# Editing a nanobody against a Seven-in-absentia TRAF-like domain

The target is a Seven-in-absentia protein TRAF-like domain-containing protein from Spermatophyta.

Target sequence: MCKAIDWHCLPFSISQHDQVFNCFGRQFCLHFETFLLGTSPVYMAFLRFMGTEDEAREYSYSLEVGGNGRKLTWQGVPRSIQDSHQKVRDSQDGLIIHRNLALFFSGGERQELKLKVSGRIWKEQ

Starting nanobody, numbered sequentially along the chain: DVQLVESGGGLVQPGGSLRLSCAASESNISLYYFAWYRQGPGEQRELVAVIFTGDIAAYADSVKGRFTISRDNAKNMVYLLMSNLRPEDTAVYYCNRDGEEPWGQGTQVTVSS

In silico complex, binder last:
């Protein structure tokens, strides 16, 4: 079992932030991205795996984000880095945080968003 | 659609070095993930290295410590510096953006004495 470290985001814009973790002798990338889902701005946090899709199925991960008395949790299987980035994003296979909820977690009045995302990675049996 | 052109391959002796280049037809390469893959005769294409936004890199175990992926955003170029080459590194090397088609033609690297 590995834990992802705490992670923060900056003002809402089209941006991307990535972080690599070494777990189980393998590498995983935590992505944080912003985009419009229809007309709604969202953040998406998701884990990708440095290897094949078949190998990625051996793992699971969870992410959580919260603040101001609320918490949102996601659990899934990491996608292979070899998969199309656009298809992964279009499938919404990750933690989706609508902008209004992100503002709520950050205290509601901030000019700058600050989200603390934490999580863990484990192997399935 | 982006076009990717690999170059810099060639014949090299074991222990030698090569730098592969990937020219991207579109600008703003800093917004994308780029990866190098390789495929030997009769083998499946395997991931060698990837460079993420913020120039964070990750590597296959077989090349860690020997290969370095990098990019020059102003020139729309992605590079793979290969050092201490071994015969098992012999393959066609492909550059890829975001795990999507199209793939380039590749550049042949041959490591032999």
């Amino acid at each position: 079992m590995c834990k992802a470290i705490d992670w923060h985001c900056l003002p809402f814009s089209i941006s991307q932030h990535d972080q690599v973790f070494n777990c189980f002798g393998r590498q995983f990338c935590l992505h944080f991205e912003t985009f419009l889902l229809g007309t709604s701005p969202v953040y998406m946090a998701f884990l990708r795996f440095m290897g094949t899709e078949d190998e990625a199925r051996e793992y699971s991960y969870s992410l959580e984000v919260g603040g101001n008395g609320r918490k949102l949790t996601w659990q899934g299987v990491p996608r292979s880095i070899q998969d199309s980035h656009q298809k992964v994003r279009d499938s919404q296979d990750g933690l989706i945080i609508h902008r209004n909820l992100a503002l709520f977690f950050s205290g509601g009045e901030r000019q700058e968003l600050k989200l603390k995302v934490s999580g863990r990675i484990w192997k399935e049996q | 659609d982006v076009q990717l052109v690999e170059s810099g391959g060639g014949l090299v002796q074991p222990g030698g070095s090569l730098r592969l280049s990937c020219a991207a037809s579109e600008s703003n390469i800093s917004l994308y993930y780029f990866a190098w893959y390789r495929q030997g005769p009769g083998e499946q294409r395997e991931l060698v290295a990837v460079i993420f936004t913020g120039d964070i890199a990750a590597y296959a175990d077989s090349v860690k410590g020997r290969f370095t992926i990098s990019r020059d955003n102003a020139k729309n170029m992605v590079y793979l510096l290969m050092s201490n080459l071994r015969p098992e590194d012999t393959a066609v090397y492909y550059c890829n953006r975001d795990g999507e088609e199209p793939w380039g033609q590749g550049t042949q690297v041959t490591v032999s004495s």

All structures and binding effects described here, however plausible, are predictions rather than measurements.

## 1. L31R

The first edit replaces Leu31, a CDR1 residue of the binder that only grazes the target's Gln16. Introducing L31R is predicted to raise binding to the target.

Arg31 grazes Gln16 just as the leucine does, so the contacts do not explain the gain. A charged side chain may simply suit the edge of the interface better than a hydrophobic one. This design becomes the parent, the best so far, on which further edits are made and against which they are compared.

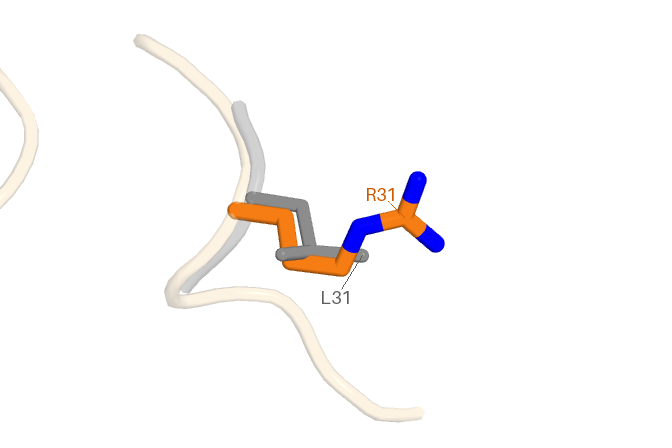
L31R in close-up, with no target residue near enough to draw; in the close-ups, old side chains are gray, new ones orange and target residues blue. In every panel, a dashed line is a polar contact in that particular model; only those that persist from model to model count as bonds in the text.

## 2. G99V

Gly99, in the binder's CDR3, lightly brushes the target loop at Gln82, Asp83 and Ser84. According to the structural model, G99V greatly decreases binding to the target.

The variant has no reliable placement on the target, so its contacts cannot be read. Glycine fits tight spaces and adopts backbone angles that branched valine resists, and either property could matter here. The parent keeps Gly99.

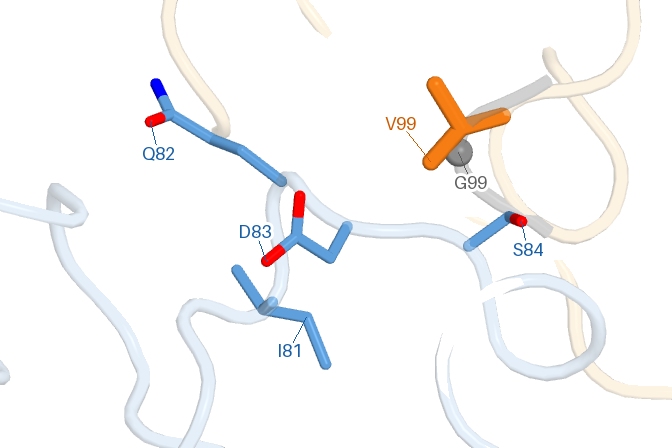
G99V beside target residues Ile81, Gln82, Asp83 and Ser84.

## 3. T53S+A57F

Both edits fall in CDR2. The binder's Thr53 rests against the target's Gln16 and hydrogen-bonds to Asp18 through both backbone and side chain, while Ala57 only skims the target's Val20 and Gln27. If the binder is given T53S+A57F, it will likely bind the target much worse.

No dependable complex emerges. Serine keeps the hydroxyl but loses a methyl group that may steady it, and phenylalanine adds considerable bulk. Either could be responsible, and neither is kept.

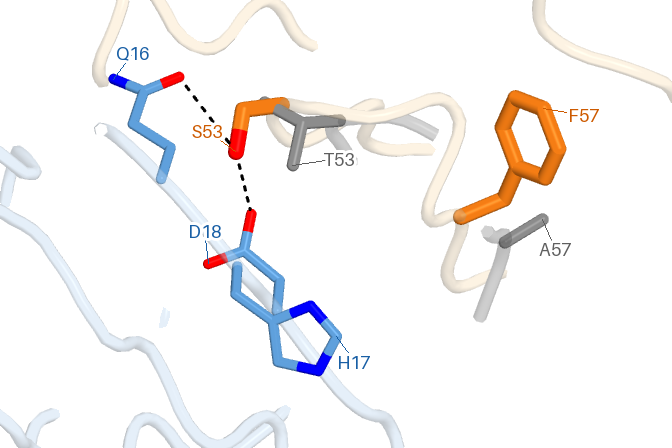
T53S+A57F, with target residues Gln16, His17 and Asp18.

## 4. F52L+A58R+Y59W

In the binder's CDR2, Phe52 lies across the target's Asp18, Val20, Cys29, His31 and Ile81. Ala58 sits against the target's Val20, Gln27 and Met50, and the backbone of Tyr59 hydrogen-bonds to Gln27. The F52L+A58R+Y59W variant is one to drop, as it is predicted to bind far worse.

Its position on the target is uncertain. Leucine probably covers less surface than the aromatic ring, and arginine brings length and charge to a largely nonpolar spot, but the effects of the three edits cannot be separated.

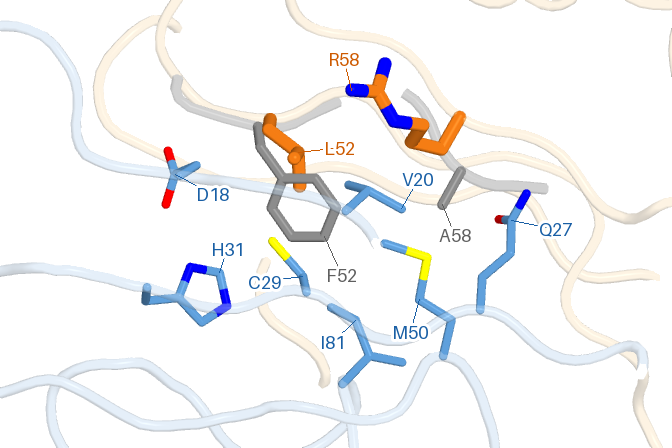
F52L+A58R among target residues Asp18, Val20, Gln27, Cys29, His31, Met50 and Ile81.

## 5. F52D+Y59L

This design puts an acid in place of the binder's Phe52, which covers the target patch around Val20 and Cys29, and a leucine in place of Tyr59, whose backbone bonds to the target's Gln27. F52D+Y59L is likely a major setback.

The model finds no convincing way to dock it. Aspartate would bury a negative charge near the target's own Asp18, which makes F52D the stronger suspect, although Y59L is not cleared. The parent stands.

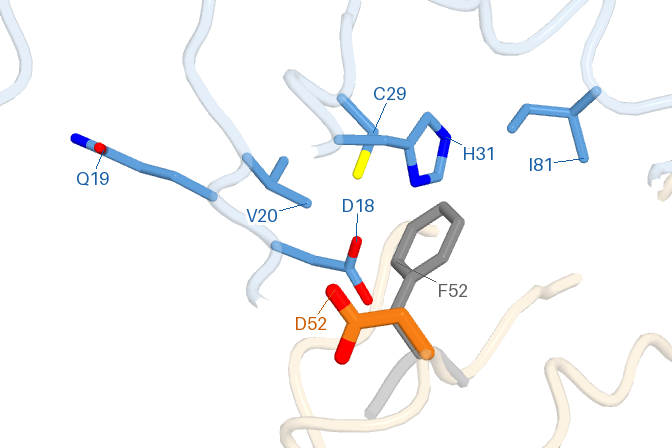
F52D laid onto the parent's pose, near target residues Asp18, Val20, Cys29, His31 and Ile81.

## 6. D98K+E100T

In CDR3, the binder's Asp98 leans on the target's His85 and shares a backbone-to-backbone hydrogen bond with it. Glu100 lies against the target's Ser84 and hydrogen-bonds to it and to the backbone of Gln86. For the D98K+E100T variant, the predicted affinity declines steeply.

The binding mode is unresolved. Lysine would place a positive charge near the target's Arg48, and threonine may be too short to make the glutamate's bonds. Both acidic residues stay in the parent.

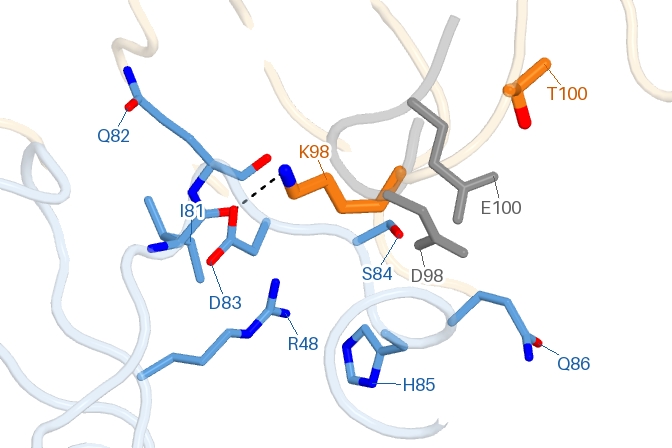
D98K+E100T, with target Arg48 and the stretch from Ile81 to Gln86.

## 7. Y33A

The ring of Tyr33, in the binder's CDR1, rests against the target's His85. Introducing Y33A is expected to lower binding sharply.

The variant has no trustworthy pose. Because this edit comes alone, it shows that the present parent depends on the tyrosine, probably for ring packing that a methyl group cannot supply. Tyr33 stays.

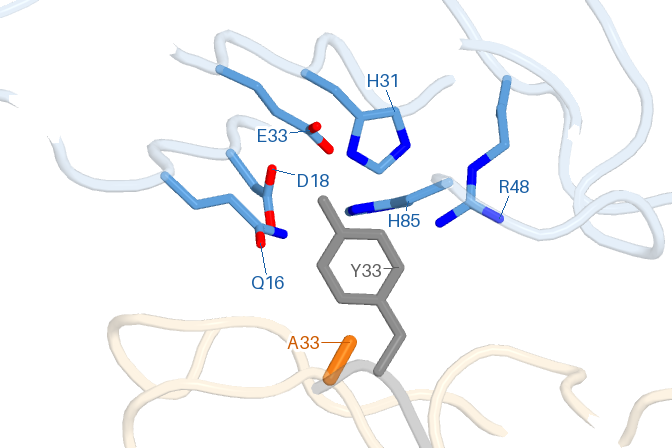
Y33A, with target residues Gln16, Asp18, His31, Glu33, Arg48 and His85.

## 8. Y33N

Here the binder's Tyr33, the neighbor of the target's His85, becomes a smaller polar residue. According to the structural model, Y33N strongly decreases binding.

Again the complex is poorly defined. Asparagine can form hydrogen bonds but lacks the reach and flat surface of tyrosine, so polarity alone seems insufficient in this parent. The edit is discarded.

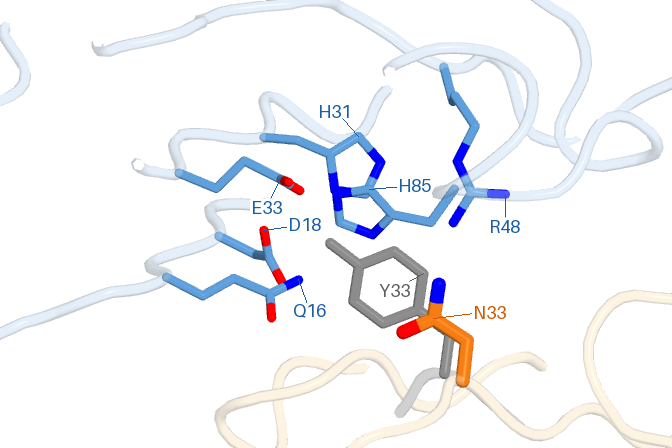
Y33N facing target residues Asp18, His31, Arg48 and His85.

## 9. Y33F+T53D

Y33F removes the hydroxyl from the binder ring that meets the target's His85. T53D replaces the threonine that touches the target's Gln16 and bonds to Asp18. Given Y33F+T53D, the binder will likely bind far worse.

No clear docking arrangement results. Asp53 would face another carboxylate at the target's Asp18, so repulsion is a plausible cause. The design therefore cannot tell us whether the tyrosine hydroxyl matters, and both edits are dropped.

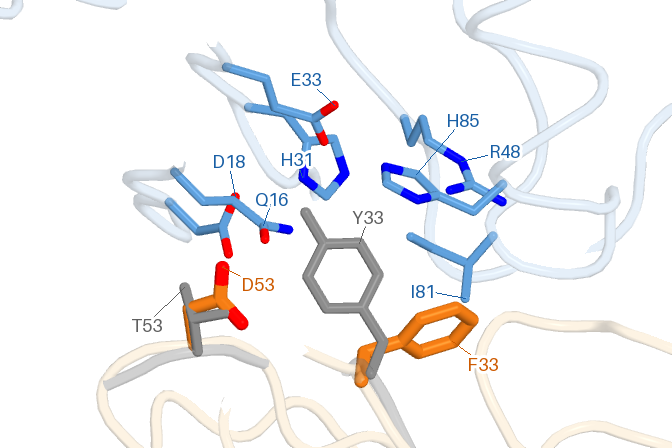
Y33F+T53D laid onto the parent's pose, with target residues including Gln16, Asp18, His31 and His85.

## 10. E100P

The binder's Glu100 hydrogen-bonds to the target's Ser84 and to the backbone of Gln86. The E100P variant is not worth keeping, since its computed binding is much weaker.

It cannot be placed with confidence. Proline removes the carboxylate and also constrains the CDR3 backbone, so the loss may reflect missing bonds, a distorted loop or both.

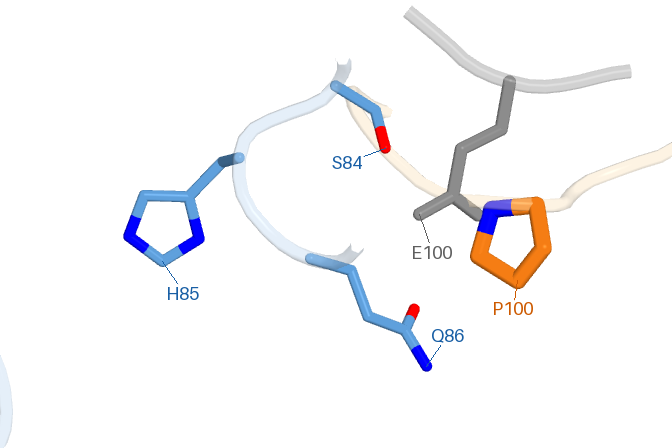
E100P next to target residues Ser84, His85 and Gln86.

## 11. T53P+A58H+Y59E

These edits span the binder's CDR2: Thr53 bonds to the target's Asp18, Ala58 fits against Val20, Gln27 and Met50, and the Tyr59 backbone bonds to Gln27. T53P+A58H+Y59E is likely a severe setback.

The model settles on no credible complex. Proline has neither a hydroxyl nor a backbone NH to offer Asp18, and histidine may crowd the space that alanine fills. No single edit can be blamed, and the parent is unchanged.

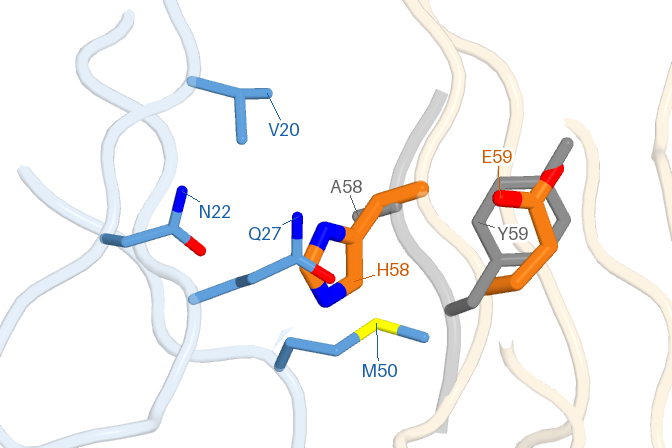
A58H+Y59E laid onto the parent's pose, with target residues Val20, Asn22, Gln27 and Met50.

## 12. R31T+F52I

The binder's Arg31 makes only glancing contact with the target's Gln16, whereas Phe52 spreads over the patch formed by Asp18, Val20, Cys29, His31 and Ile81. For the R31T+F52I variant, the modelled affinity falls a long way.

Its pose is unreliable. Isoleucine is hydrophobic but not flat, and may fit the patch poorly; giving up the arginine could also contribute. Neither edit is carried forward.

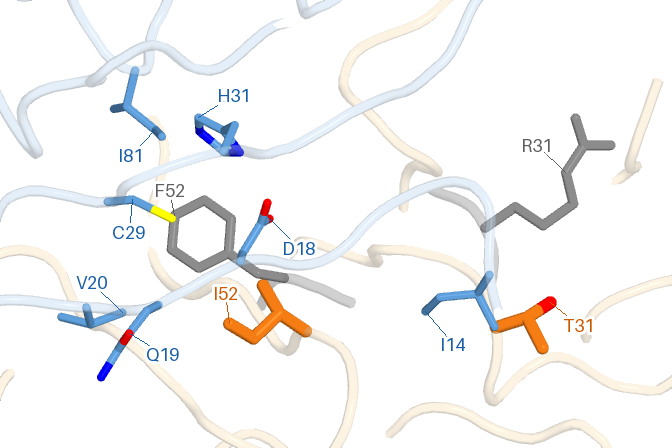
R31T+F52I, with target residues including Asp18, Val20, Cys29, His31 and Ile81.

## 13. F52A

This edit, made alone, removes the binder's Phe52 ring from the target surface between Asp18 and Ile81. Introducing F52A is predicted to lower binding drastically.

No well-defined complex remains. The result isolates position 52 and suggests that its ring is a central anchor, which also fits the losses in the designs carrying leucine, aspartate or isoleucine there. Phe52 is retained.

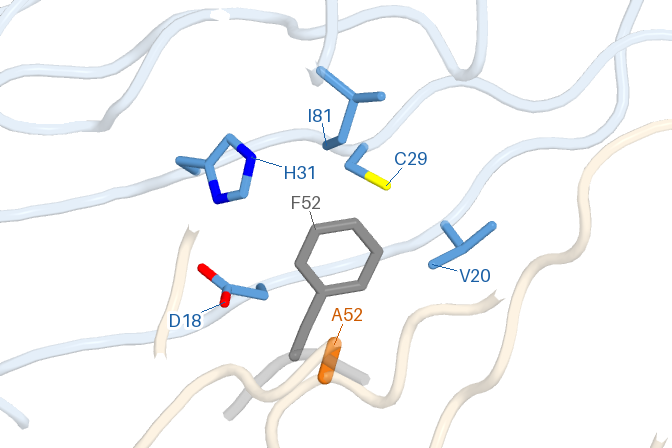
F52A over target residues Asp18, Val20, Cys29, His31 and Ile81.

## 14. Y33S+D98E

Both binder residues touch the target's His85: Tyr33 with its ring, and Asp98 through packing and a backbone hydrogen bond. According to the structural model, Y33S+D98E greatly increases binding.

Glu98 forms a salt bridge with the target's Arg48, while Ser33 merely brushes Gln16. In the binder's framework, Asp61 gains contact with the target's Arg26, Tyr37 loses Gln82, and Leu47 loses Met50 and Gln82.

Glutamate is one methylene longer than aspartate, which plausibly lets it reach the arginine. That bridge may compensate for the missing ring, since other small residues at position 33 fare badly alongside Asp98. Neither edit is tested alone, however. This design becomes the parent.

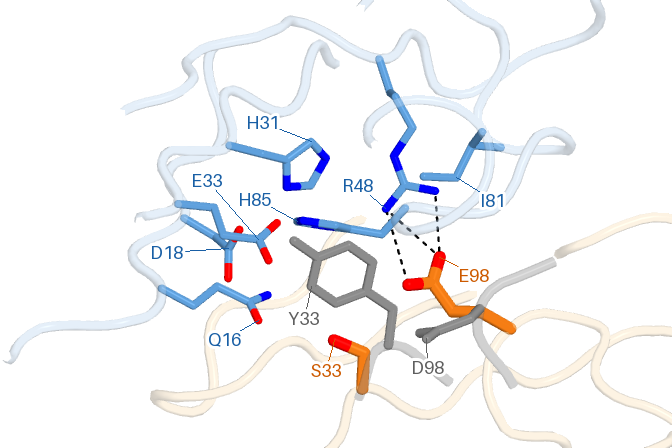
Y33S+D98E, with target residues including Gln16, Asp18, His31, Arg48 and His85.

## 15. E101D

Glu101, in the binder's CDR3, has no persistent contact with the target. If the binder is given E101D, it will likely bind about as well as before.

Asp101 also stays clear of the target. Shortening a side chain outside the interface while keeping its charge would be expected to matter little. The parent keeps Glu101.

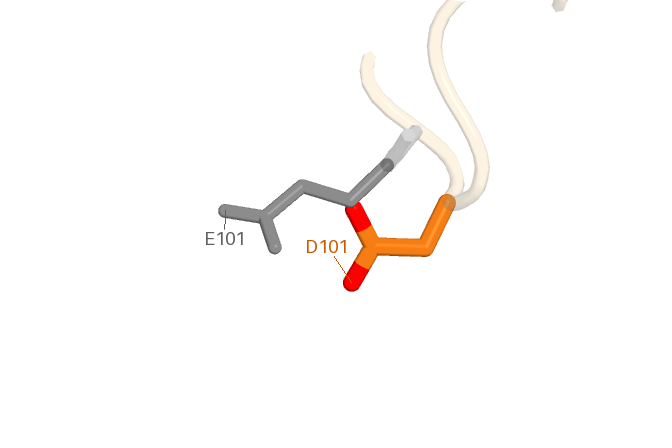
E101D, with no target residue near enough to draw.

## 16. A57P

The binder's Ala57, in CDR2, now just skims the target's Val20. The A57P variant offers no clear gain or loss in predicted binding.

Pro57 makes the same faint contact. The backbone here apparently accommodates proline, but the ring finds nothing more to grip. The edit is not adopted.

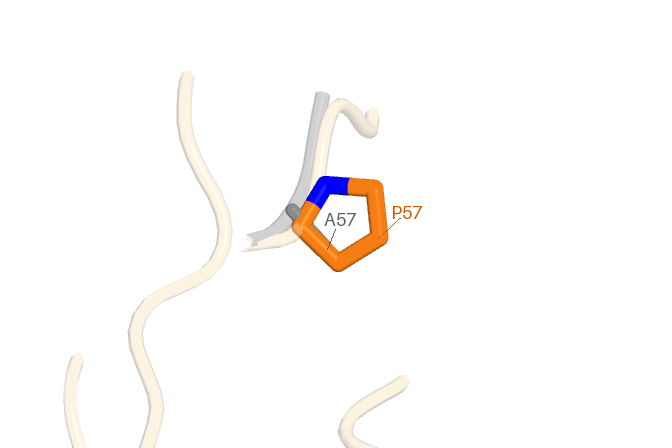
A57P, shown without target residues because none lies close enough.

## 17. S30G+S33Y+E101D

The binder's Ser30, in CDR1, and Glu101 make no lasting contact with the target, and Ser33 only brushes the target's Gln16. S30G+S33Y+E101D is likely an improvement.

The restored Tyr33 hydrogen-bonds to the target's Asp18 and His31 and nestles against both of them and His85. Nearby, the binder's Phe52 regains the target's Ile81, and Thr53 regains its contact with Gln16 and its backbone bond to Asp18. Gly30 and Asp101 remain off the interface.

Tyrosine is the most plausible source of the gain, since it makes the new contacts and E101D alone changes little, though glycine could influence the shape of CDR1. All three edits pass into the new parent.

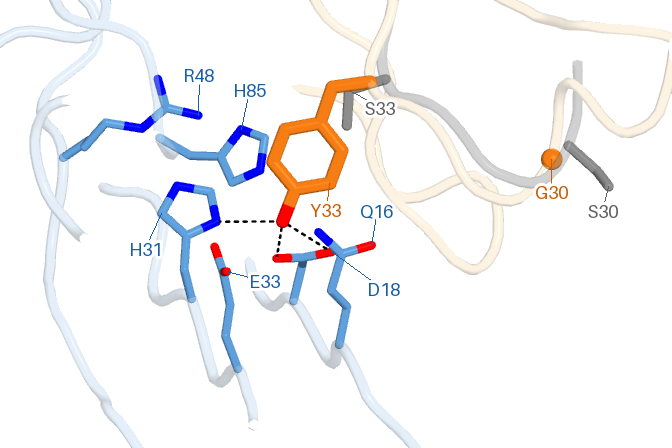
S30G+S33Y, with target residues including Asp18, His31, Arg48 and His85.

## 18. R31I+A58W

The binder's Arg31 grazes the target's Gln16, and Ala58 sits against Val20 and Met50. For the R31I+A58W variant, the predicted affinity declines sharply.

The binder shifts on the target. Ile31 still grazes Gln16, while Trp58 meets Met50 and Ile81 instead of Val20. The binder's Tyr33 trades its hydrogen bond to the target's Asp18 for one to the His17 backbone, Val50 loses Met50, and Thr53 loses Gln16. Phe52 picks up Met50, and the Glu98 backbone bonds to Ser84.

Tryptophan is probably too large for the alanine's niche and pushes the binder into a poorer fit, although R31I may share the blame. The parent is kept.

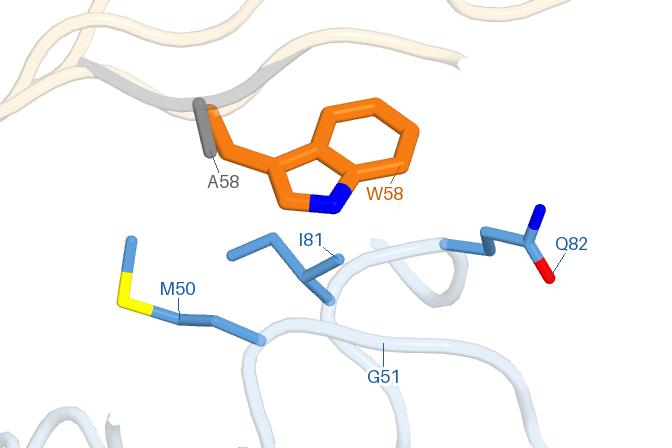
A58W, with the parent laid onto the new pose, beside target residues Met50, Gly51, Ile81 and Gln82.

## The best design

Design 17 is the best overall, with a confidently modelled interface and far better predicted binding than the start. Its net edits are S30G+L31R+D98E+E101D.

Final sequence: DVQLVESGGGLVQPGGSLRLSCAASESNIGRYYFAWYRQGPGEQRELVAVIFTGDIAAYADSVKGRFTISRDNAKNMVYLLMSNLRPEDTAVYYCNREGEDPWGQGTQVTVSS

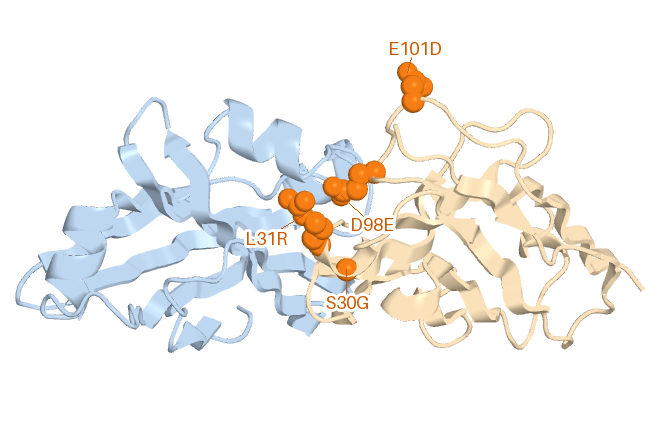
The final complex, with the target pale blue, the binder pale orange and the side chains that differ from the start as orange spheres.

## What the predictions favor

The predictions favor two aromatic residues on the binder. Phe52 covers the target patch around Val20, Cys29, His31 and Ile81, and Tyr33 joins packing on His85 to hydrogen bonds with Asp18 and His31. Binder position 98 appears to want a long acidic side chain: glutamate pairs with the target's Arg48 and bonds to His85.

Around this core, the binder's Thr53 bonds to the target's Asp18, Val50 and Ile56 meet Met50 and Val20 respectively, and the small Ala58 fits against both. The Tyr59 backbone and Lys64 engage the target's Gln27, and Asp61 touches Arg26. Arginine is preferred to leucine at binder position 31, for no evident structural reason, while Pro57 and Asp101 are tolerated.

The models argue against removing the ring at binder position 52, or placing valine at 99 or proline at 100. Less certainly, because the evidence comes from combined edits, they discourage bulk at 58, acidic residues facing the target's Asp18 and a positive charge facing its Arg48.